A nanobody against a Hyphomicrobiales helix-turn-helix protein

The target is a helix-turn-helix protein from Hyphomicrobiales, possibly a single domain of it.

Target sequence: MSKLTAFAKFRPSSGMTLDAVAEIFNVDRKTILRWETGETPLPLKRMGEFERVTGFPPHELRPDLASIFGPPTSRPSKLEKTA

Starting nanobody sequence, numbered sequentially along the chain: EVQLLESGGGEVQPGGSLRLSCAASGFTISDYFMSWYRQAPGKQREWVSTILVYGAEGYAESVKGRFTISRDNAKNTLYLQMSSLRAEDTAVYYCAANPSTKGGPEGGGGRYASYWGQGTLVTVKP

In silico complex, binder last:
Amino acid sequence: MSKLTAFAKFRPSSGMTLDAVAEIFNVDRKTILRWETGETPLPLKRMGEFERVTGFPPHELRPDLASIFGPPTSRPSKLEKTA
Amino acid sequence: EVQLLESGGGEVQPGGSLRLSCAASGFTISDYFMSWYRQAPGKQREWVSTILVYGAEGYAESVKGRFTISRDNAKNTLYLQMSSLRAEDTAVYYCAANPSTKGGPEGGGGRYASYWGQGTLVTVKP
């Protein structure tokens, strides 16, 4: 089972260096690497920031918590449209 | 057909300014991570700047404070405002688009290849 999350795709897709990503999130380079490898989970306190910066929804950023971040009964995944 | 067309390059004195443009067609730039890269003679292509889908900007250390990336979504055009130019900024500048994850798996997952323009030459006289 991979510890990788959608965050691992962010920096390669953006073309940015580790230093540039670290500056955006105001952390050191090693923190970015730990988030990318899954060695350190993305902190829940910053989930809104991760979503805003990367464009990934919380359930893709913390799939280990997908049941908690999963949509309420009235709000499903980002592909869901409720009538 | 996806197309990226750079313009605005030219010759400039040290300390001068130029604005590069990259007109995109065949896709909507606000759905992509949009970037500038450059390649100086005899060197590898290097990243210059990226604007993210929701507007956050990243810059290479060598250009920070001198270059500004921006976009006009209505014109589907990416810009690079370059100021305080130095001889080491001489290069061919390329516009690039990388798939964003904003559109879900297909937007981020199905189109992993970068799209590139043909480049525009910026020459800063020594």

Every structure and binding outcome here comes from computation rather than experiment.

Step 1. Predicted affinity following G58N, in CDR2, turns out far lower. The binder's Gly58 only grazes target Met16, and with asparagine there is no reliable model of the complex. The likely reason is that this spot has little room for a side chain.

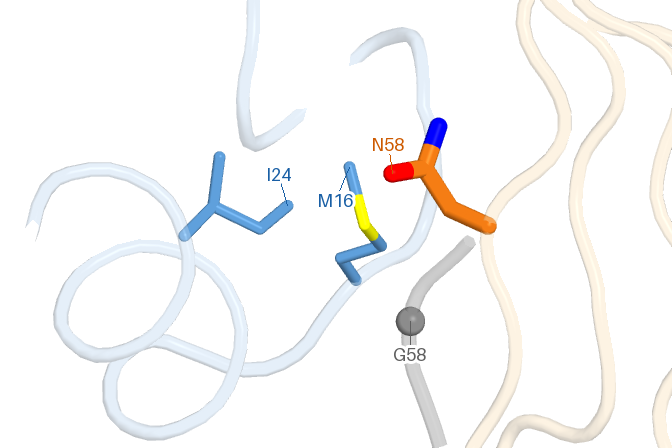
G58N beside target Met16 and Ile24, with the old residue in gray, the new one in orange and target residues in blue. Only one of the repeated predictions is pictured each time, with dashes for its possible hydrogen bonds; the text goes by what most predictions agree on, which may be fewer bonds.

Step 2. For the T50H variant, the computed strength of binding shrinks sharply. Thr50 of CDR2 hydrogen-bonds to the backbone of target Ser14 and rests against target Ser14 and Met16. Histidine leaves the binder's placement uncertain, probably because its ring cannot fit where a short hydroxyl side chain does.

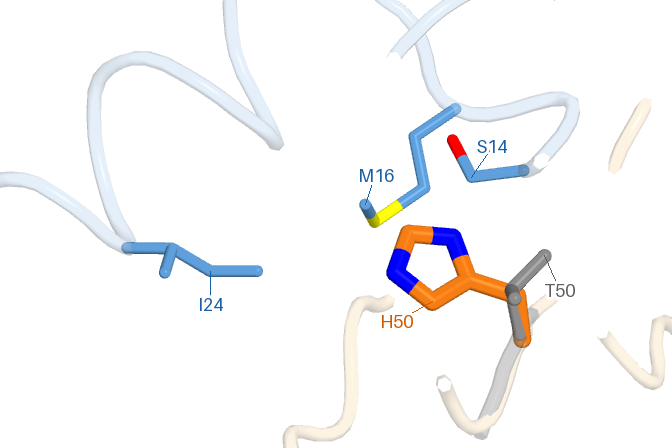
T50H laid onto the parent's pose, with target Ser14, Met16 and Ile24.

Step 3. Modelled affinity after P105I stands about level with that of the parent sequence, the best design so far. Neither proline nor isoleucine at this CDR3 position keeps in touch with the target, and the mutation is not retained.

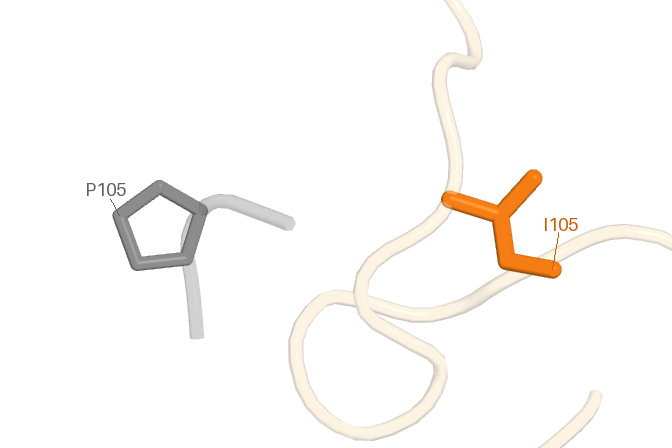
P105I, with no target residue close enough to be drawn.

Step 4. In the L52I variant, predicted recognition of the target is poorer than in the parent sequence. Leu52 of CDR2 lies against target Phe10 and Met16, whereas the variant finds no dependable binding mode. Isoleucine is just as large but branches nearer the backbone, which suggests that shape matters on this hydrophobic patch.

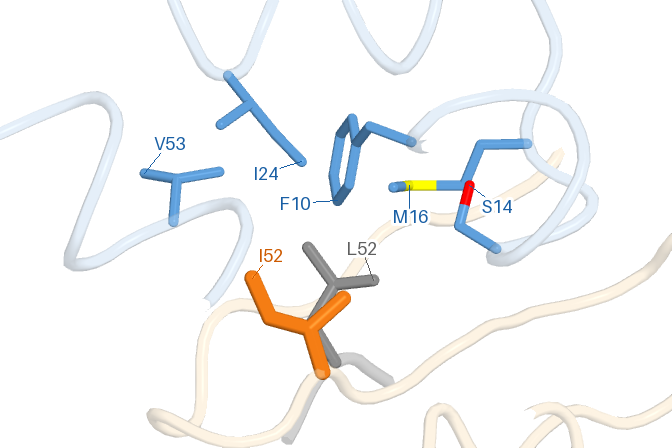
L52I among target Phe10, Met16, Ile24 and Val53.

Step 5. In the T101G variant, the binder's modelled hold on the target is much stronger. Thr101 of CDR3 leans on target Phe56; glycine instead forms a backbone-to-backbone hydrogen bond with target Thr54. The binder's Phe33 also reaches that threonine, and its Pro99 gains a backbone hydrogen bond to target Ser13. Glycine's small size and flexibility plausibly let the loop settle closer. This variant becomes the parent sequence.

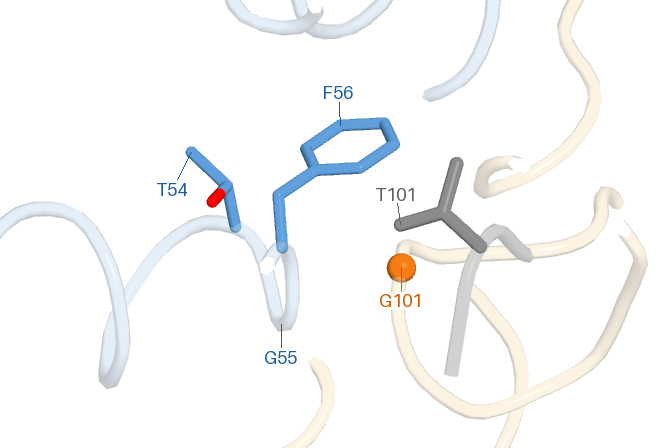
T101G beside target Thr54, Gly55 and Phe56.

Step 6. Computed affinity following K102H turns out lower. Lys102 of CDR3 merely brushes target Gly55, while histidine makes a main-chain hydrogen bond with it and sits against target Pro57. These added contacts do not explain the decline, and lysine stays.

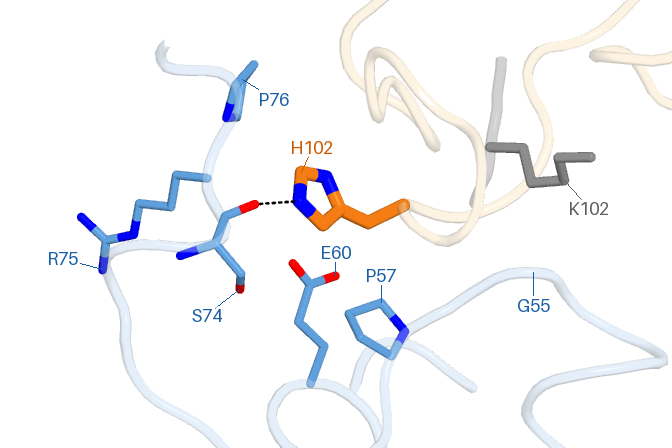
K102H with target Gly55, Pro57, Glu60 and Ser74 to Pro76.

Step 7. For the Y54R variant, the predicted strength of binding shrinks. Both tyrosine and arginine at this CDR2 position lie against Arg52 in a target helix. The mutation may suffer from placing one positive charge beside another, where an aromatic ring is a more agreeable neighbor.

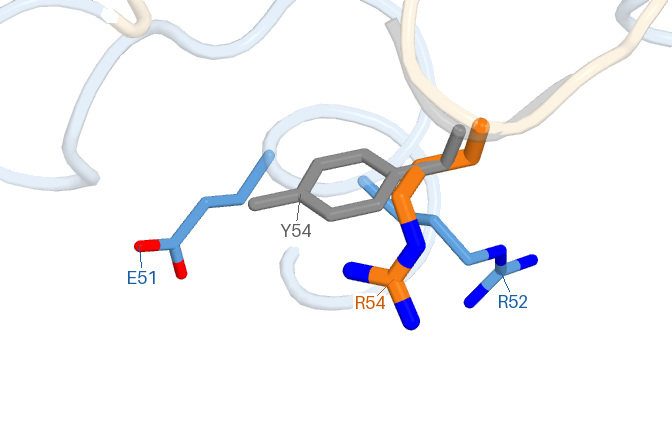
Y54R beside target Glu51 and Arg52.

Step 8. Expected affinity after K102T stands far below that of the parent sequence. Threonine, like lysine, only skims target Gly55, but the binder's Pro99 loses its hydrogen bond to target Ser13. The cost may therefore be indirect, through a change in how CDR3 sits.

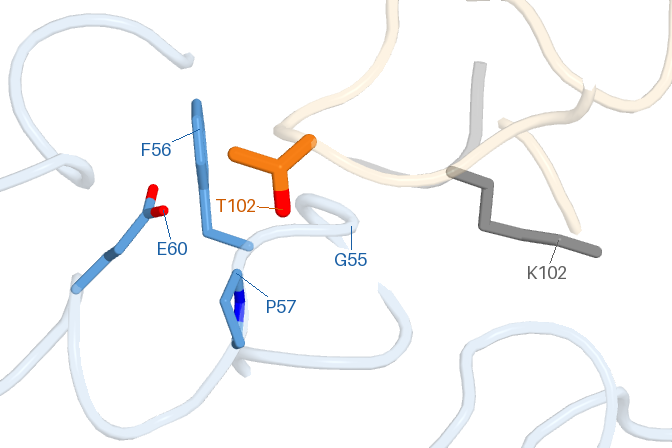
K102T with target Gly55, Phe56, Pro57 and Glu60.

Step 9. In the L52W variant, modelled recognition of the target is far poorer than in the parent sequence. Leucine's fit against target Phe10 and Met16 gives way to a poorly defined complex. Tryptophan is probably too bulky, and together with L52I this points to a site matched to leucine's shape.

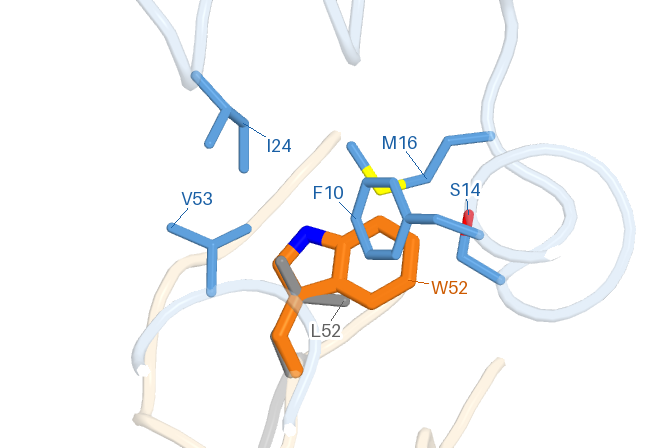
L52W laid onto the parent's pose, among target Phe10, Met16, Ile24 and Val53.

Step 10. In the G107L variant, the binder's predicted hold on the target is essentially unchanged. This CDR3 position makes no lasting contact before or after, so the added hydrophobic group appears to have nothing to cover. The parent sequence keeps glycine.

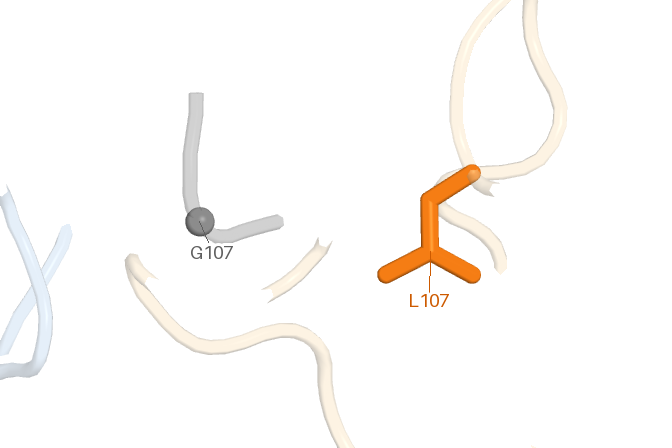
G107L, with no target residue near enough to show.

Step 11. Computed affinity following F33R turns out far lower. Phe33 of CDR1 nestles among target Phe10, Ser13, Ser14 and Thr54, and with arginine the binder cannot be placed reliably. A flexible, charged side chain is presumably ill suited to a site that accommodates a neutral ring.

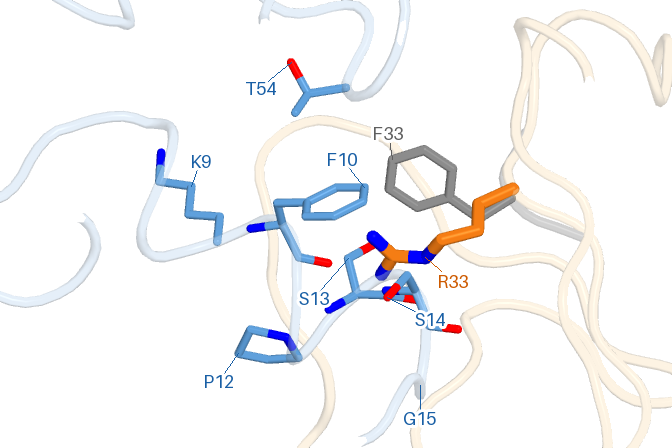
F33R laid onto the parent's pose, with target residues including Phe10, Ser13, Ser14 and Thr54.

Step 12. For the G109P variant, the modelled strength of binding persists at about the same level. Gly109 of CDR3 has a glancing contact with target Lys9, and proline has no persistent one. That contact seems to count for little, and the parent sequence is unchanged.

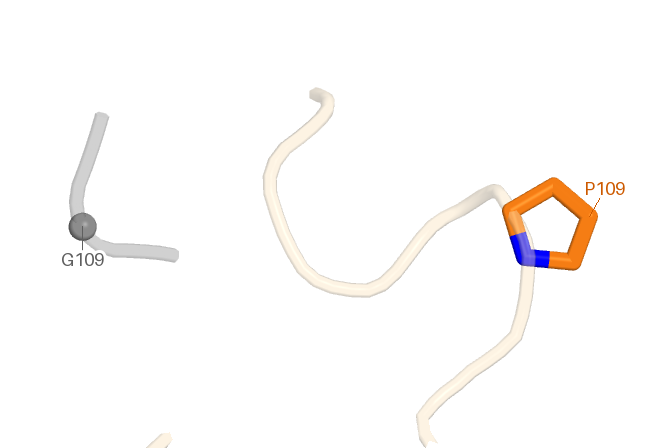
G109P, with no target residue within drawing distance.

Step 13. Predicted affinity after F33W stands far below that of the parent sequence. Tryptophan keeps phenylalanine's partners and adds target Phe56, but the binder shifts and its Pro99 no longer bonds to target Ser13. The larger ring appears to gain its reach at the expense of the surrounding fit.

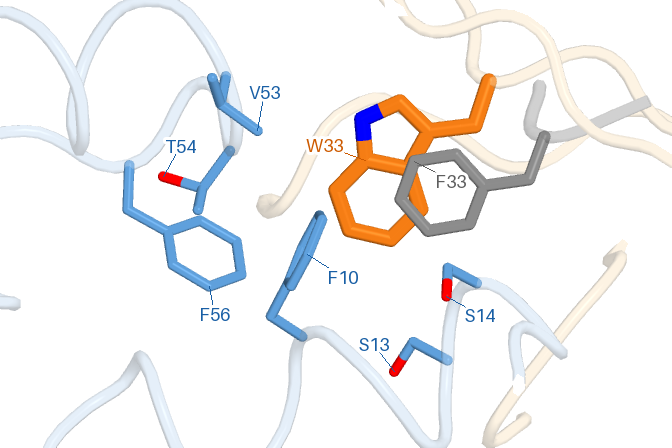
F33W among target Phe10, Ser13, Ser14, Thr54 and Phe56.

Step 14. In the A56I variant, computed recognition of the target is improved over the parent sequence. Ala56 of CDR2 makes no consistent contact, whereas isoleucine reaches Ile24 and Val53, both in target helices. Covering these nonpolar side chains likely accounts for the gain. A56I joins T101G in the parent sequence.

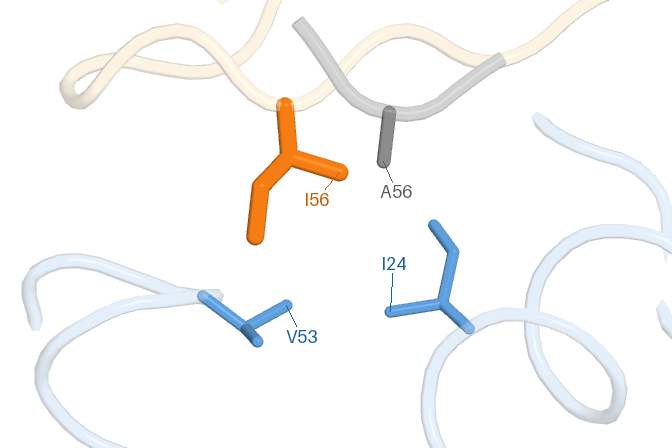
A56I beside target Ile24 and Val53.

Step 15. In the G58K variant, the binder's expected hold on the target is much weaker. Glycine lightly touches target Met16, and lysine yields no trustworthy arrangement of the two proteins. With both a neutral amide and a long cation faring badly, the position probably needs glycine's small size or backbone freedom.

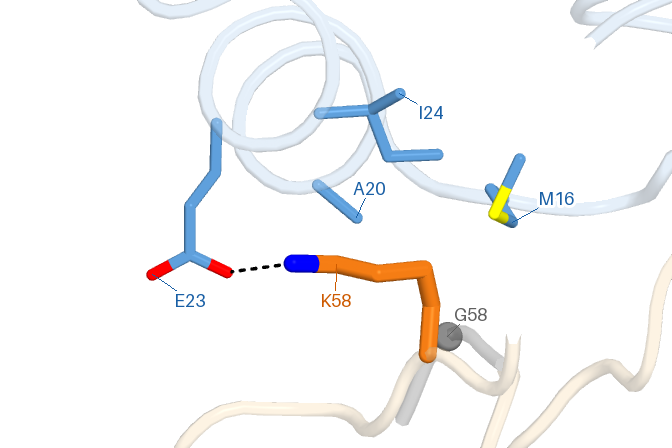
G58K with target Met16, Ala20, Glu23 and Ile24.

Step 16. Modelled affinity following K102G turns out lower. In the current parent sequence, Lys102 shares a main-chain hydrogen bond with target Gly55. Glycine only grazes target Phe56, Pro57 and Glu60, the binder moves, and its Pro99 loses the bond to target Ser13. Lysine may help position the loop better than histidine, threonine or glycine, though no side-chain contact shows how.

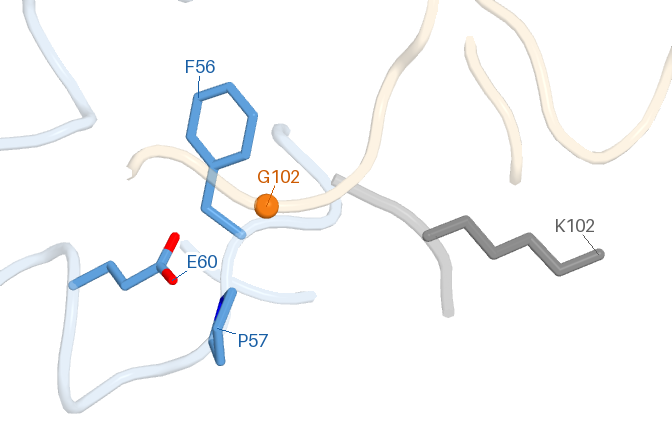
K102G with target Phe56, Pro57 and Glu60.

Step 17. For the F33Y variant, the predicted strength of binding grows. Tyrosine retains the ring's contacts with target Phe10, Ser13, Ser14 and Thr54 and adds a hydrogen bond to the backbone of that threonine. The binder's Thr50 stops packing against target Ser14, but the new hydroxyl apparently more than compensates. F33Y enters the parent sequence.

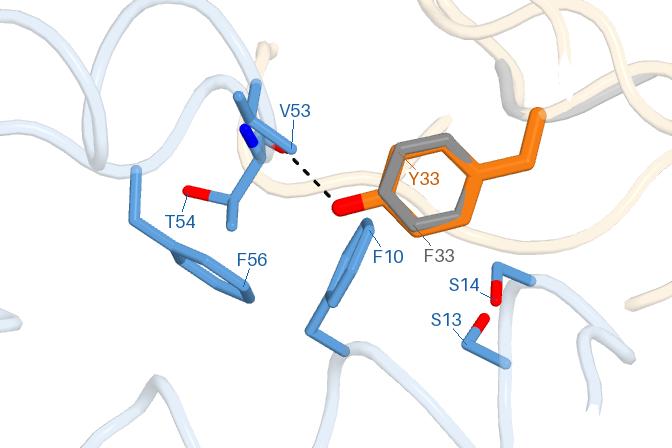
F33Y among target Phe10, Ser13, Ser14 and Thr54.

Step 18. Computed affinity after Y33N stands far below that of the parent sequence. Of tyrosine's partners, asparagine keeps only target Ser14, and the hydrogen bond to target Thr54 disappears. A new contact between the binder's Tyr54 and target Gly55 does not offset this. Asparagine seems too short to span the site, and tyrosine stays.

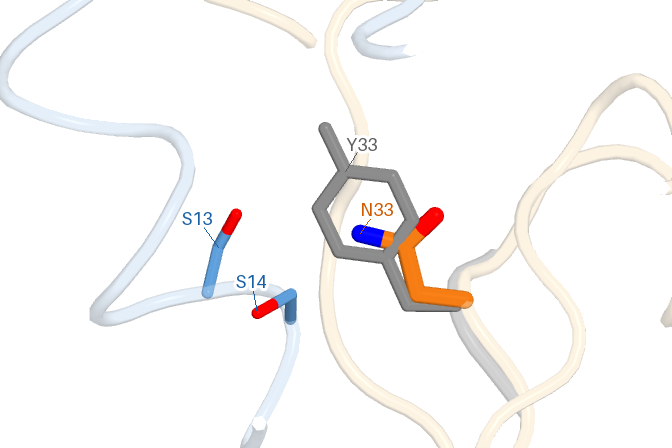
Y33N beside target Ser13 and Ser14.

The best design of the series is F33Y+A56I+T101G. It has a confidently modelled interface and is predicted to bind far better than the starting nanobody.

Final sequence: EVQLLESGGGEVQPGGSLRLSCAASGFTISDYYMSWYRQAPGKQREWVSTILVYGIEGYAESVKGRFTISRDNAKNTLYLQMSSLRAEDTAVYYCAANPSGKGGPEGGGGRYASYWGQGTLVTVKP

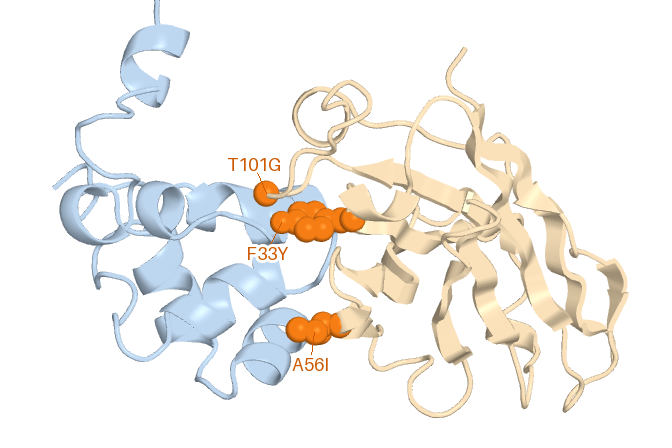
The whole final complex, with the target in pale blue, the binder in pale orange and F33Y+A56I+T101G as orange spheres.

The predictions favor a binder that hydrogen-bonds to the target's backbone at Ser13, Ser14 and Thr54. The binder's Ser35 and Thr50 bond to target Ser14, its Asn98 and Pro99 to target Ser13, and its Tyr33 and Gly101 to target Thr54. Binder position 33 does best with a single aromatic ring bearing a hydroxyl, position 50 with a small polar side chain, and position 101 with none.

They also favor closely fitted hydrophobic groups, with the binder's Leu52 against target Phe10, Met16 and Val53, and its Ile56 against target Ile24 and Val53. In the framework, Trp47 covers target Gly15 to Thr17 and Ala20, and Lys64 forms a salt bridge with target Glu23, although neither is tested by mutation. Tyrosine is preferred at binder position 54, glycine at 58 and lysine at 102.

The changes to avoid in the binder, on these predictions, are a larger ring, a charge or a short side chain at 33, extra bulk at 50, 52 or 58, altered branching at 52, and a positive charge facing target Arg52. The mutations tried at binder positions 105, 107 and 109, which have little or no contact with the target, leave predicted binding about the same.